A minibinder against a bacterial glutaredoxin

The target was a glutaredoxin from the bacterial candidate phyla, a member of a family of small thiol redox proteins. The site was rich in aromatic side chains, presented by both loops and helices, and also offered a charged patch and exposed backbone groups. All structures and binding effects described here were computed, and none was measured.

Target sequence: MADSGKIRVTIYRFTGKQGFFTIPERYCEECDLTIAVTRDVLQELNESRFELVIKPWFLYFWEPLWRGGWHAPIVTINGRIFSQGVVPKKDEIKTALAAAQRALEIISV

Starting binder, 76 residues: NERRYRYYRFQDYMLIANFIYLRIEFGGDDLDYDATEAELERAYEAAKNDPVFDDEMREMLEENFLKLFARLRAKQ

Folding the sequences together gives this model.
Amino acid sequence: MADSGKIRVTIYRFTGKQGFFTIPERYCEECDLTIAVTRDVLQELNESRFELVIKPWFLYFWEPLWRGGWHAPIVTINGRIFSQGVVPKKDEIKTALAAAQRALEIISV
Amino acid sequence: NERRYRYYRFQDYMLIANFIYLRIEFGGDDLDYDATEAELERAYEAAKNDPVFDDEMREMLEENFLKLFARLRAKQ
Repeated sequence: MADSGKIRVTIYRFTGKQGFFTIPERYCEECDLTIAVTRDVLQELNESRFELVIKPWFLYFWEPLWRGGWHAPIVTINGRIFSQGVVPKKDEIKTALAAAQRALEIISV
Repeated sequence: NERRYRYYRFQDYMLIANFIYLRIEFGGDDLDYDATEAELERAYEAAKNDPVFDDEMREMLEENFLKLFARLRAKQ
């Protein structure tokens, strides 16, 4: 129930170990900033309702690519592309999470 | 803006490198060595001549493409 009721936010990062390749963090500063901003928002909104998952983009590239995500950092909310290639603003993240919560409540009724 | 465009292009080349790597490692008997080498050469030349990259990025791209050439040749 708690797991089936949680909203999953996934961030695909370009940096670090990417299978055969290793990408220095300076090549995607947006990746670290996006992770930090997203964590801040989730803490503000009550972490117990959300699950944050960080994935190396090259090891999971089919997930965002199938949905139209090409440029890290790629942020999905319950599997739908929310943003890519930019650092999203906190208010944009909050709005998207509220919409995802409403959608989940409709399905659960 | 110019930095974001540079890094998008860098990501594109590195994703291409990753696709070629997977073909080399997991292509088995279906691996077309000549076609794969030609693809590597085109990507390497494109990255080397792309004015958007600074020297450090270009060196990193070159190093990774050269590793892929070596890996392809080791499979022959």

In the starting model, binder helix 1 lay against target Phe14, Phe21, Trp57, Phe58 and Phe61 and made polar contacts with target His71, Ala72 and Gly85. Helix 3 followed the target stretch from Phe20 to Tyr27. Each mutant was compared with the parent sequence, meaning the best design at that point, and its changes were carried forward only if it scored higher.

1. Glu56Asp shortened an acidic side chain on binder helix 3 that formed a salt bridge with target Arg26. The mutant scored about level with the parent sequence and was not kept. Aspartate preserved the salt bridge and added hydrogen bonding to target Tyr27, partly through backbone, but these extra contacts brought no clear predicted benefit.

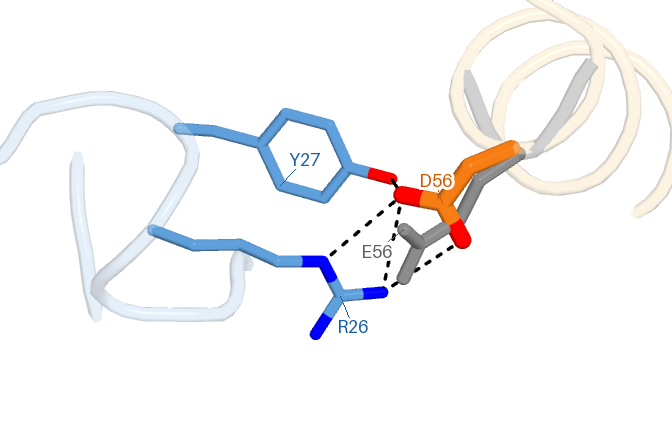
Glu56Asp beside target Arg26 and Tyr27, with the old side chain in gray, the new one in orange and target residues in blue. These views use one predicted model apiece and draw its polar contacts as dashes; a bond that most other predictions lack is treated as absent in the text.

2. Met14Ile + Tyr21Leu altered helix 1, where binder Met14 lay against target Phe14, Phe21 and Phe58, and binder Tyr21 against target Phe20 and Phe21. The predicted effect was strongly negative. The binder could no longer be placed reliably on the target. A β-branched isoleucine may fit among the rings less well than flexible methionine, and leucine gives up an aromatic face, but the two effects could not be separated.

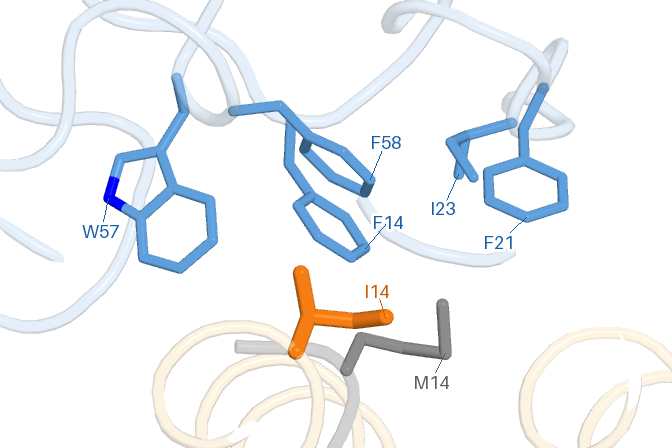
Met14Ile among target Phe14, Phe21, Ile23, Trp57 and Phe58.

3. Asp12Glu lengthened the helix 1 carboxylate that hydrogen-bonded to target His71. The modelled interface deteriorated. Glutamate still bonded to the histidine, but binder Gln11 lost its packing against that ring, and binder Leu15 lost target Trp57. Accommodating the extra methylene probably displaced the neighbouring side chains.

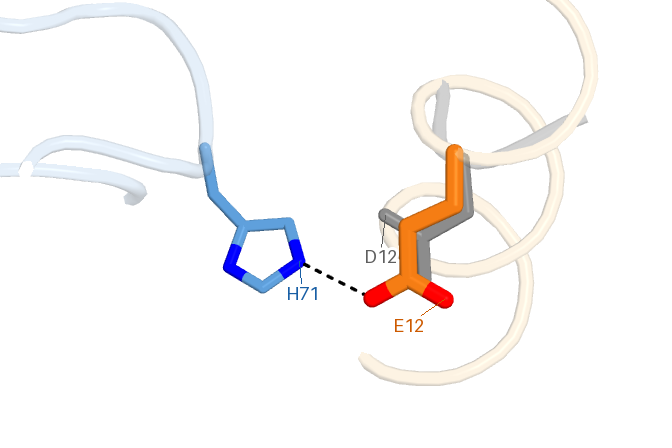
Asp12Glu next to target His71.

4. Leu68Phe + Arg71Ile changed helix 3, where Leu68 rested on target Phe20 and Phe21 and Arg71 only grazed target Phe20. This mutant scored far below the parent sequence, and its model was too uncertain for contacts to be read. Crowding of the target rings by the larger phenylalanine is one plausible cause, although neither change was tested alone.

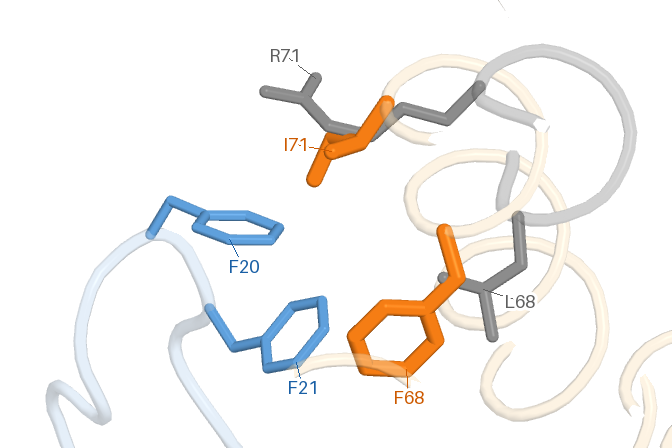
Leu68Phe + Arg71Ile with target Phe20 and Phe21.

5. Arg3His replaced an arginine near the start of helix 1 that formed salt bridges with target Glu29 and Glu30. The predicted effect was neutral, and arginine stayed. Histidine made no lasting contact with the target, which suggests that these ion pairs contributed little, as is common where water competes for the charges.

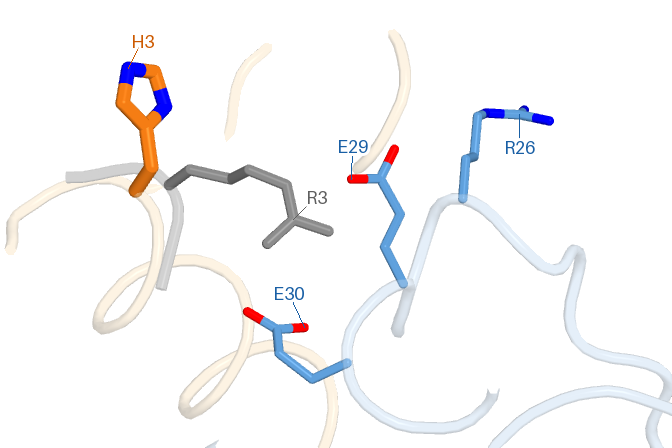
Arg3His near target Arg26, Glu29 and Glu30.

6. Gln11Glu + Ala17Leu introduced a charge and extra bulk on helix 1. Gln11 had nestled against target Phe14, Trp57, His71 and Ala72, hydrogen-bonding to the Ala72 backbone, while Ala17 touched target Phe21. The mutant scored below the parent sequence. Leu17 still met target Phe21, but Glu11 kept only the Phe14 packing and bonded to His71 instead of the backbone. Binder Asp12 lost its bond to target His71, and binder Leu68 lost target Phe21. A charged carboxylate cannot donate a hydrogen bond as an amide does, which may explain the result, though Leu17 could have contributed.

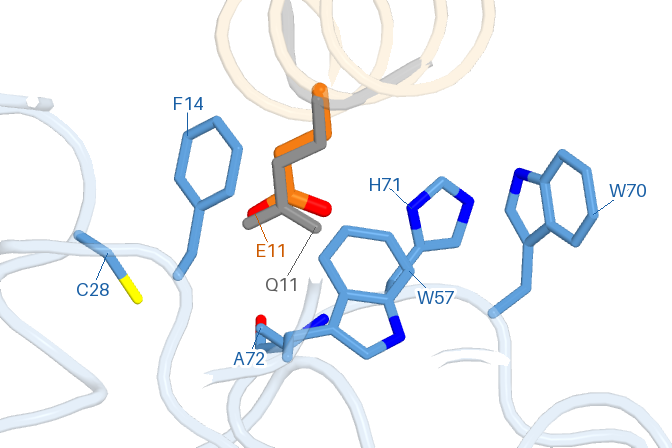
Gln11Glu with target Phe14, Trp57, His71 and Ala72 among the surrounding residues.

7. Glu56Ala removed the helix 3 carboxylate paired with target Arg26. The modelled interface neither improved nor deteriorated, so the parent sequence stood. Alanine merely brushed target Tyr27, implying that this salt bridge was also dispensable.

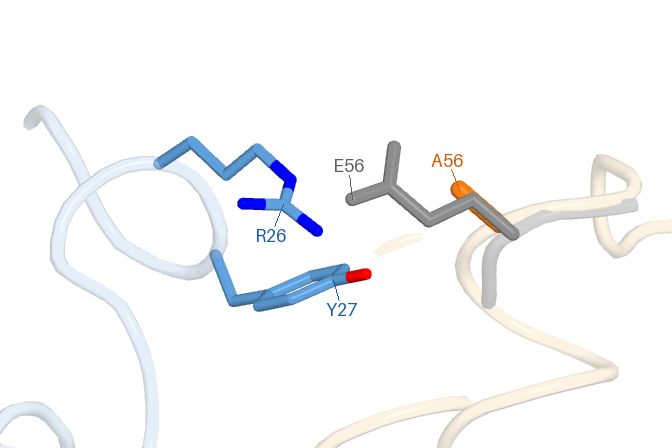
Glu56Ala beside target Arg26 and Tyr27.

8. Gln11Gly removed the binder side chain that sat among target Phe14, Trp57, His71 and Ala72 and bonded to the Ala72 backbone. The predicted effect was large and negative, with no dependable bound arrangement. Glycine offers neither the packing nor the side-chain amide, and its flexibility may also have weakened helix 1.

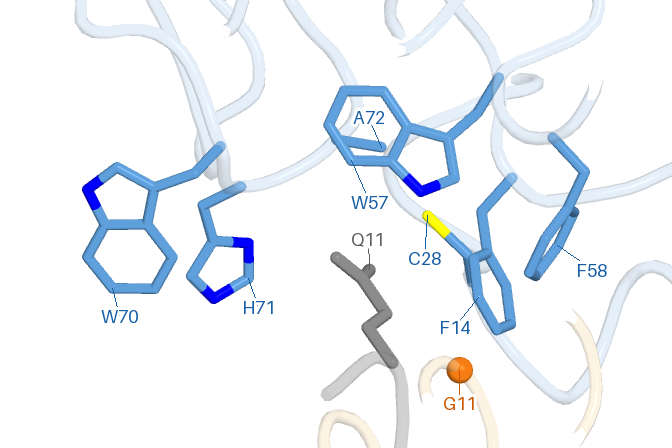
Gln11Gly amid target Phe14, Cys28, Trp57, Phe58, Trp70, His71 and Ala72.

9. Phe10Lys put a charged chain in place of the helix 1 ring that contacted target Phe14 and Tyr27. The mutant scored far below the parent sequence, and the prediction failed to settle on a trustworthy complex. The likely cost was the loss of aromatic packing, together with placing a charge against a largely nonpolar surface.

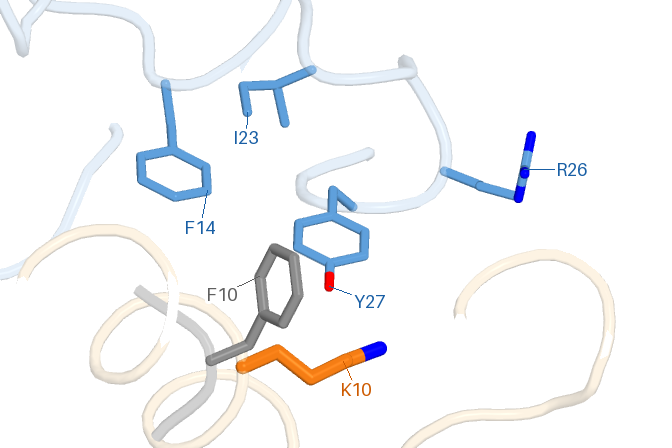
Phe10Lys with target Phe14, Ile23, Arg26 and Tyr27.

10. Tyr7Met exchanged a helix 1 ring that leaned on target Tyr27 for a flexible thioether chain. The modelled interface improved, and this mutant became the parent sequence. Met7 contacted target Cys28 and Glu30 in place of Tyr27. The slimmer side chain apparently reached a part of the surface that the rigid ring had not used.

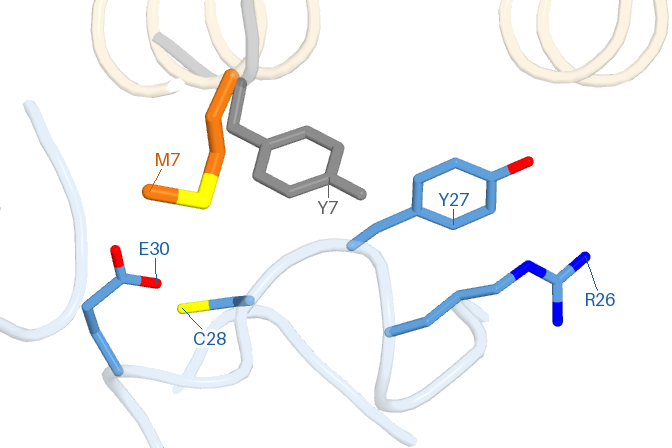
Tyr7Met alongside target Arg26, Tyr27, Cys28 and Glu30.

11. Arg3Lys + Asn64Tyr changed the helix 1 partner of target Glu29 and Glu30, along with a helix 3 residue touching target Phe21. The predicted effect was negative. Lys3 paired only with Glu29, while Tyr64 spread over target Phe20, Phe21 and Phe58. Binder Leu15 and Asn18 gained target Phe61, and binder Phe19 gained target Leu65, but binder Met7, Gln11 and Leu15 lost target Glu30, Trp57 and Phe58, respectively. Since position 3 had tolerated histidine, the bulky tyrosine may have shifted the binder, although it was not tested separately.

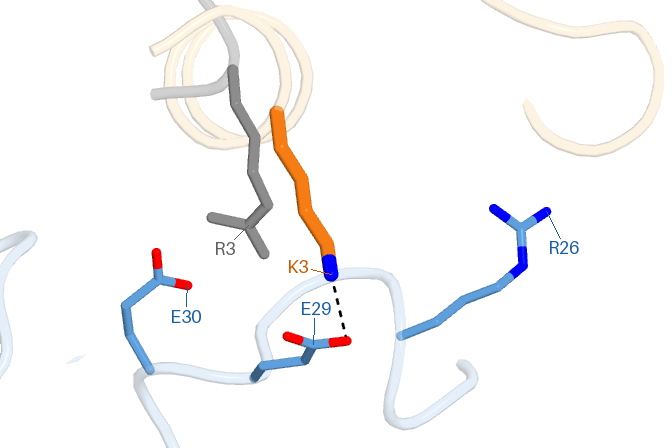
Arg3Lys near target Arg26, Glu29 and Glu30.

12. Arg71Tyr placed a ring at a helix 3 position that had no persistent target contact in the current parent sequence. The mutant scored about the same and was set aside. Tyr71 reached target Phe20, while binder Tyr21 lost contact with target Phe21, so the gain and loss may have cancelled.

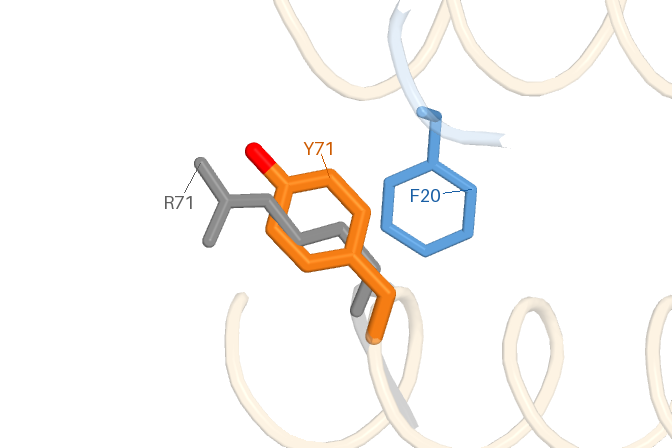
Arg71Tyr next to target Phe20.

13. Lys48Met changed a helix 2 residue that lay away from the target. The predicted effect was neutral, and lysine was retained. Methionine did not engage the target either, as expected for a position outside the interface.

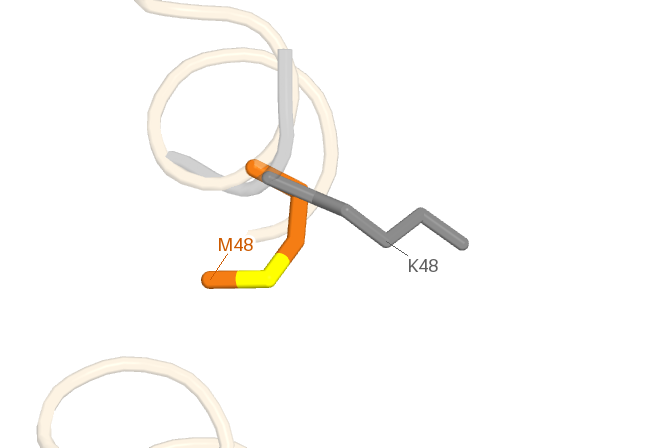
Lys48Met, with no target residue near enough to be drawn.

14. Glu56Asp + Lys67Arg combined two conservative changes on helix 3, where Glu56 paired with target Arg26 and Lys67 lay against target Phe20. The mutant scored above the parent sequence, and both changes were carried forward. Asp56 again kept the salt bridge and hydrogen-bonded to target Tyr27. Arg67 retained the Phe20 packing and added a hydrogen bond to that residue's backbone. Because Glu56Asp alone had been neutral, the reach of the guanidinium group is an attractive explanation. However, that comparison preceded Tyr7Met, and Lys67Arg was not tested alone, so the gain can be assigned only to the pair.

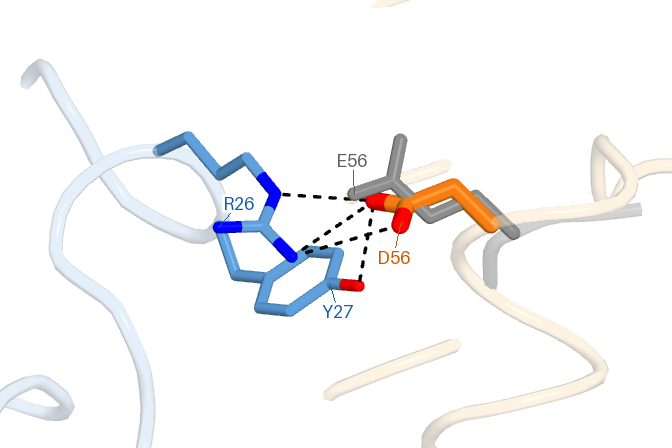
Glu56Asp with target Arg26 and Tyr27.

15. Gln11Met substituted a nonpolar chain of similar length for the glutamine, which now contacted target Phe14, His71 and Ala72 and still bonded to the Ala72 backbone. The modelled interface deteriorated. Met11 lay against target Phe14 and Trp57 without the hydrogen bond, and binder Met7 traded target Glu30 for Tyr27. Taken with the glutamate and glycine mutants, this suggests that the position needed the amide as well as the volume.

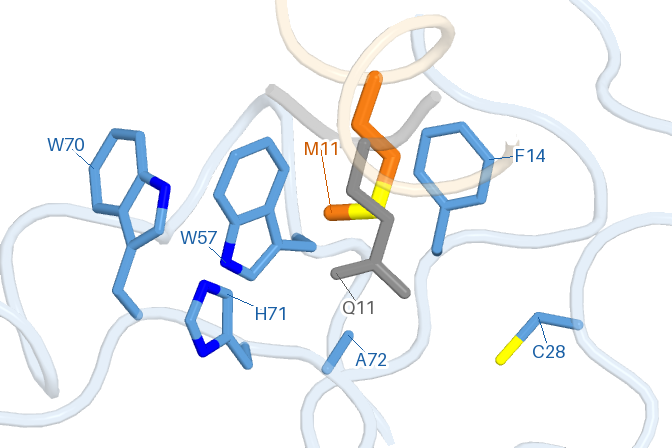
Gln11Met among target Phe14, Cys28, Trp57, Trp70, His71 and Ala72.

16. Leu15Phe enlarged a helix 1 residue that sat against target Trp57 and Phe58. The result was essentially a tie, leaving the parent sequence unchanged. Phe15 kept Trp57 and reached target Phe61 and Trp70 but gave up Phe58, while binder Asp12 gained a hydrogen bond to target Trp70. The rigid ring seems to have exchanged one part of the aromatic cluster for another.

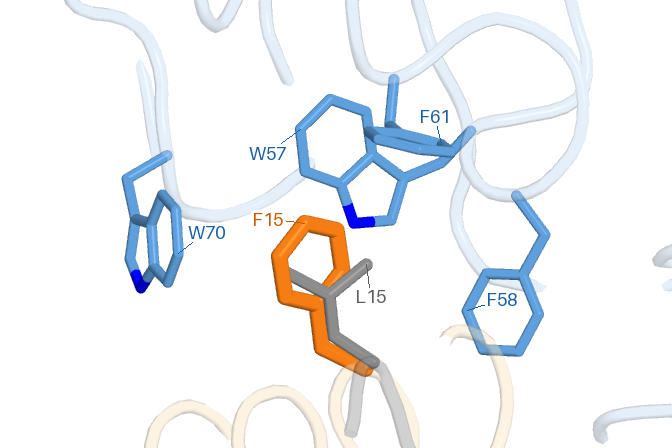
Leu15Phe with target Trp57, Phe58, Phe61 and Trp70.

17. Leu15Met replaced the same leucine, in contact with target Trp57 and Phe58, with a longer, unbranched chain. The predicted effect was positive, and the change entered the parent sequence. Met15 held both rings and added target Phe61 and Trp70. That tryptophan also gained a hydrogen bond with binder Asp12 and packing from binder Phe19. Since the Asp12 bond had appeared with phenylalanine too, the advantage more likely came from methionine flexing to reach the whole cluster.

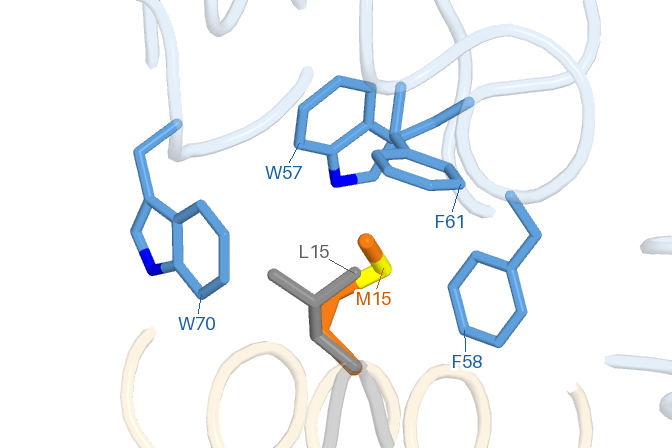
Leu15Met with target Trp57, Phe58, Phe61 and Trp70.

18. Phe10Tyr added a hydroxyl to the binder ring that now touched target Phe14, Ile23 and Tyr27. The mutant scored on a par with the parent sequence and was not adopted. Tyr10 kept the same partners. Binder Asp56 gained packing against target Tyr27, while binder Asn18 lost target Phe21 and binder Met60 lost target Ile23. Set beside the lysine mutant, this suggests that the ring mattered and the hydroxyl was simply tolerated.

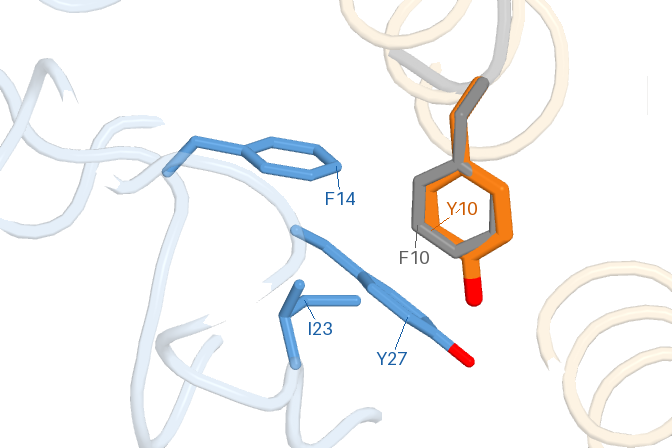
Phe10Tyr beside target Phe14, Ile23 and Tyr27.

The best design was mutant 17, carrying Tyr7Met + Leu15Met + Glu56Asp + Lys67Arg. It scored far above the starting binder, and its interface was predicted with confidence.

Final sequence: NERRYRMYRFQDYMMIANFIYLRIEFGGDDLDYDATEAELERAYEAAKNDPVFDDDMREMLEENFLRLFARLRAKQ

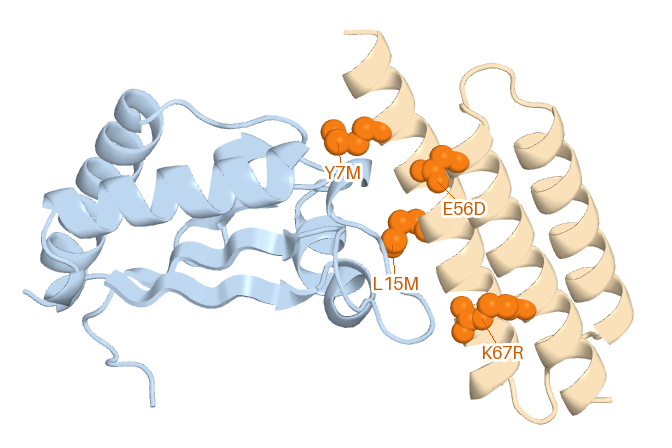
The whole final complex, with the target in pale blue, the binder in pale orange and side chains that differ from the start as orange spheres.

Against this target, the predictions favored a mostly hydrophobic helix 1 with precisely placed polar groups. At binder positions 7 and 15 they preferred flexible methionine, reaching target Cys28 and Glu30 from the former and target Trp57, Phe58, Phe61 and Trp70 from the latter. They favored an aromatic ring at binder position 10, glutamine at 11 for the target Ala72 backbone, and the short aspartate at 12 for target Trp70 and His71. On helix 3, Asp56 and Arg67 were favored together, bonding to target Tyr27 and the Phe20 backbone. Binder Met14, Tyr21, Asn64 and Leu68 covered the region around target Phe20 and Phe21 and appeared best left alone, although the evidence came only from paired changes.

The predictions argued against lysine at binder position 10, loss of the amide at 11, a longer acid at 12 and, less certainly, large rings at 64 or 68. The salt bridges from binder positions 3 and 56 seemed to matter little, and the single changes at 48 and 71 brought no gain. Additional contacts did not by themselves raise predicted binding, which appeared to depend on fitting the aromatic surface while preserving hydrogen bonds to the target backbone.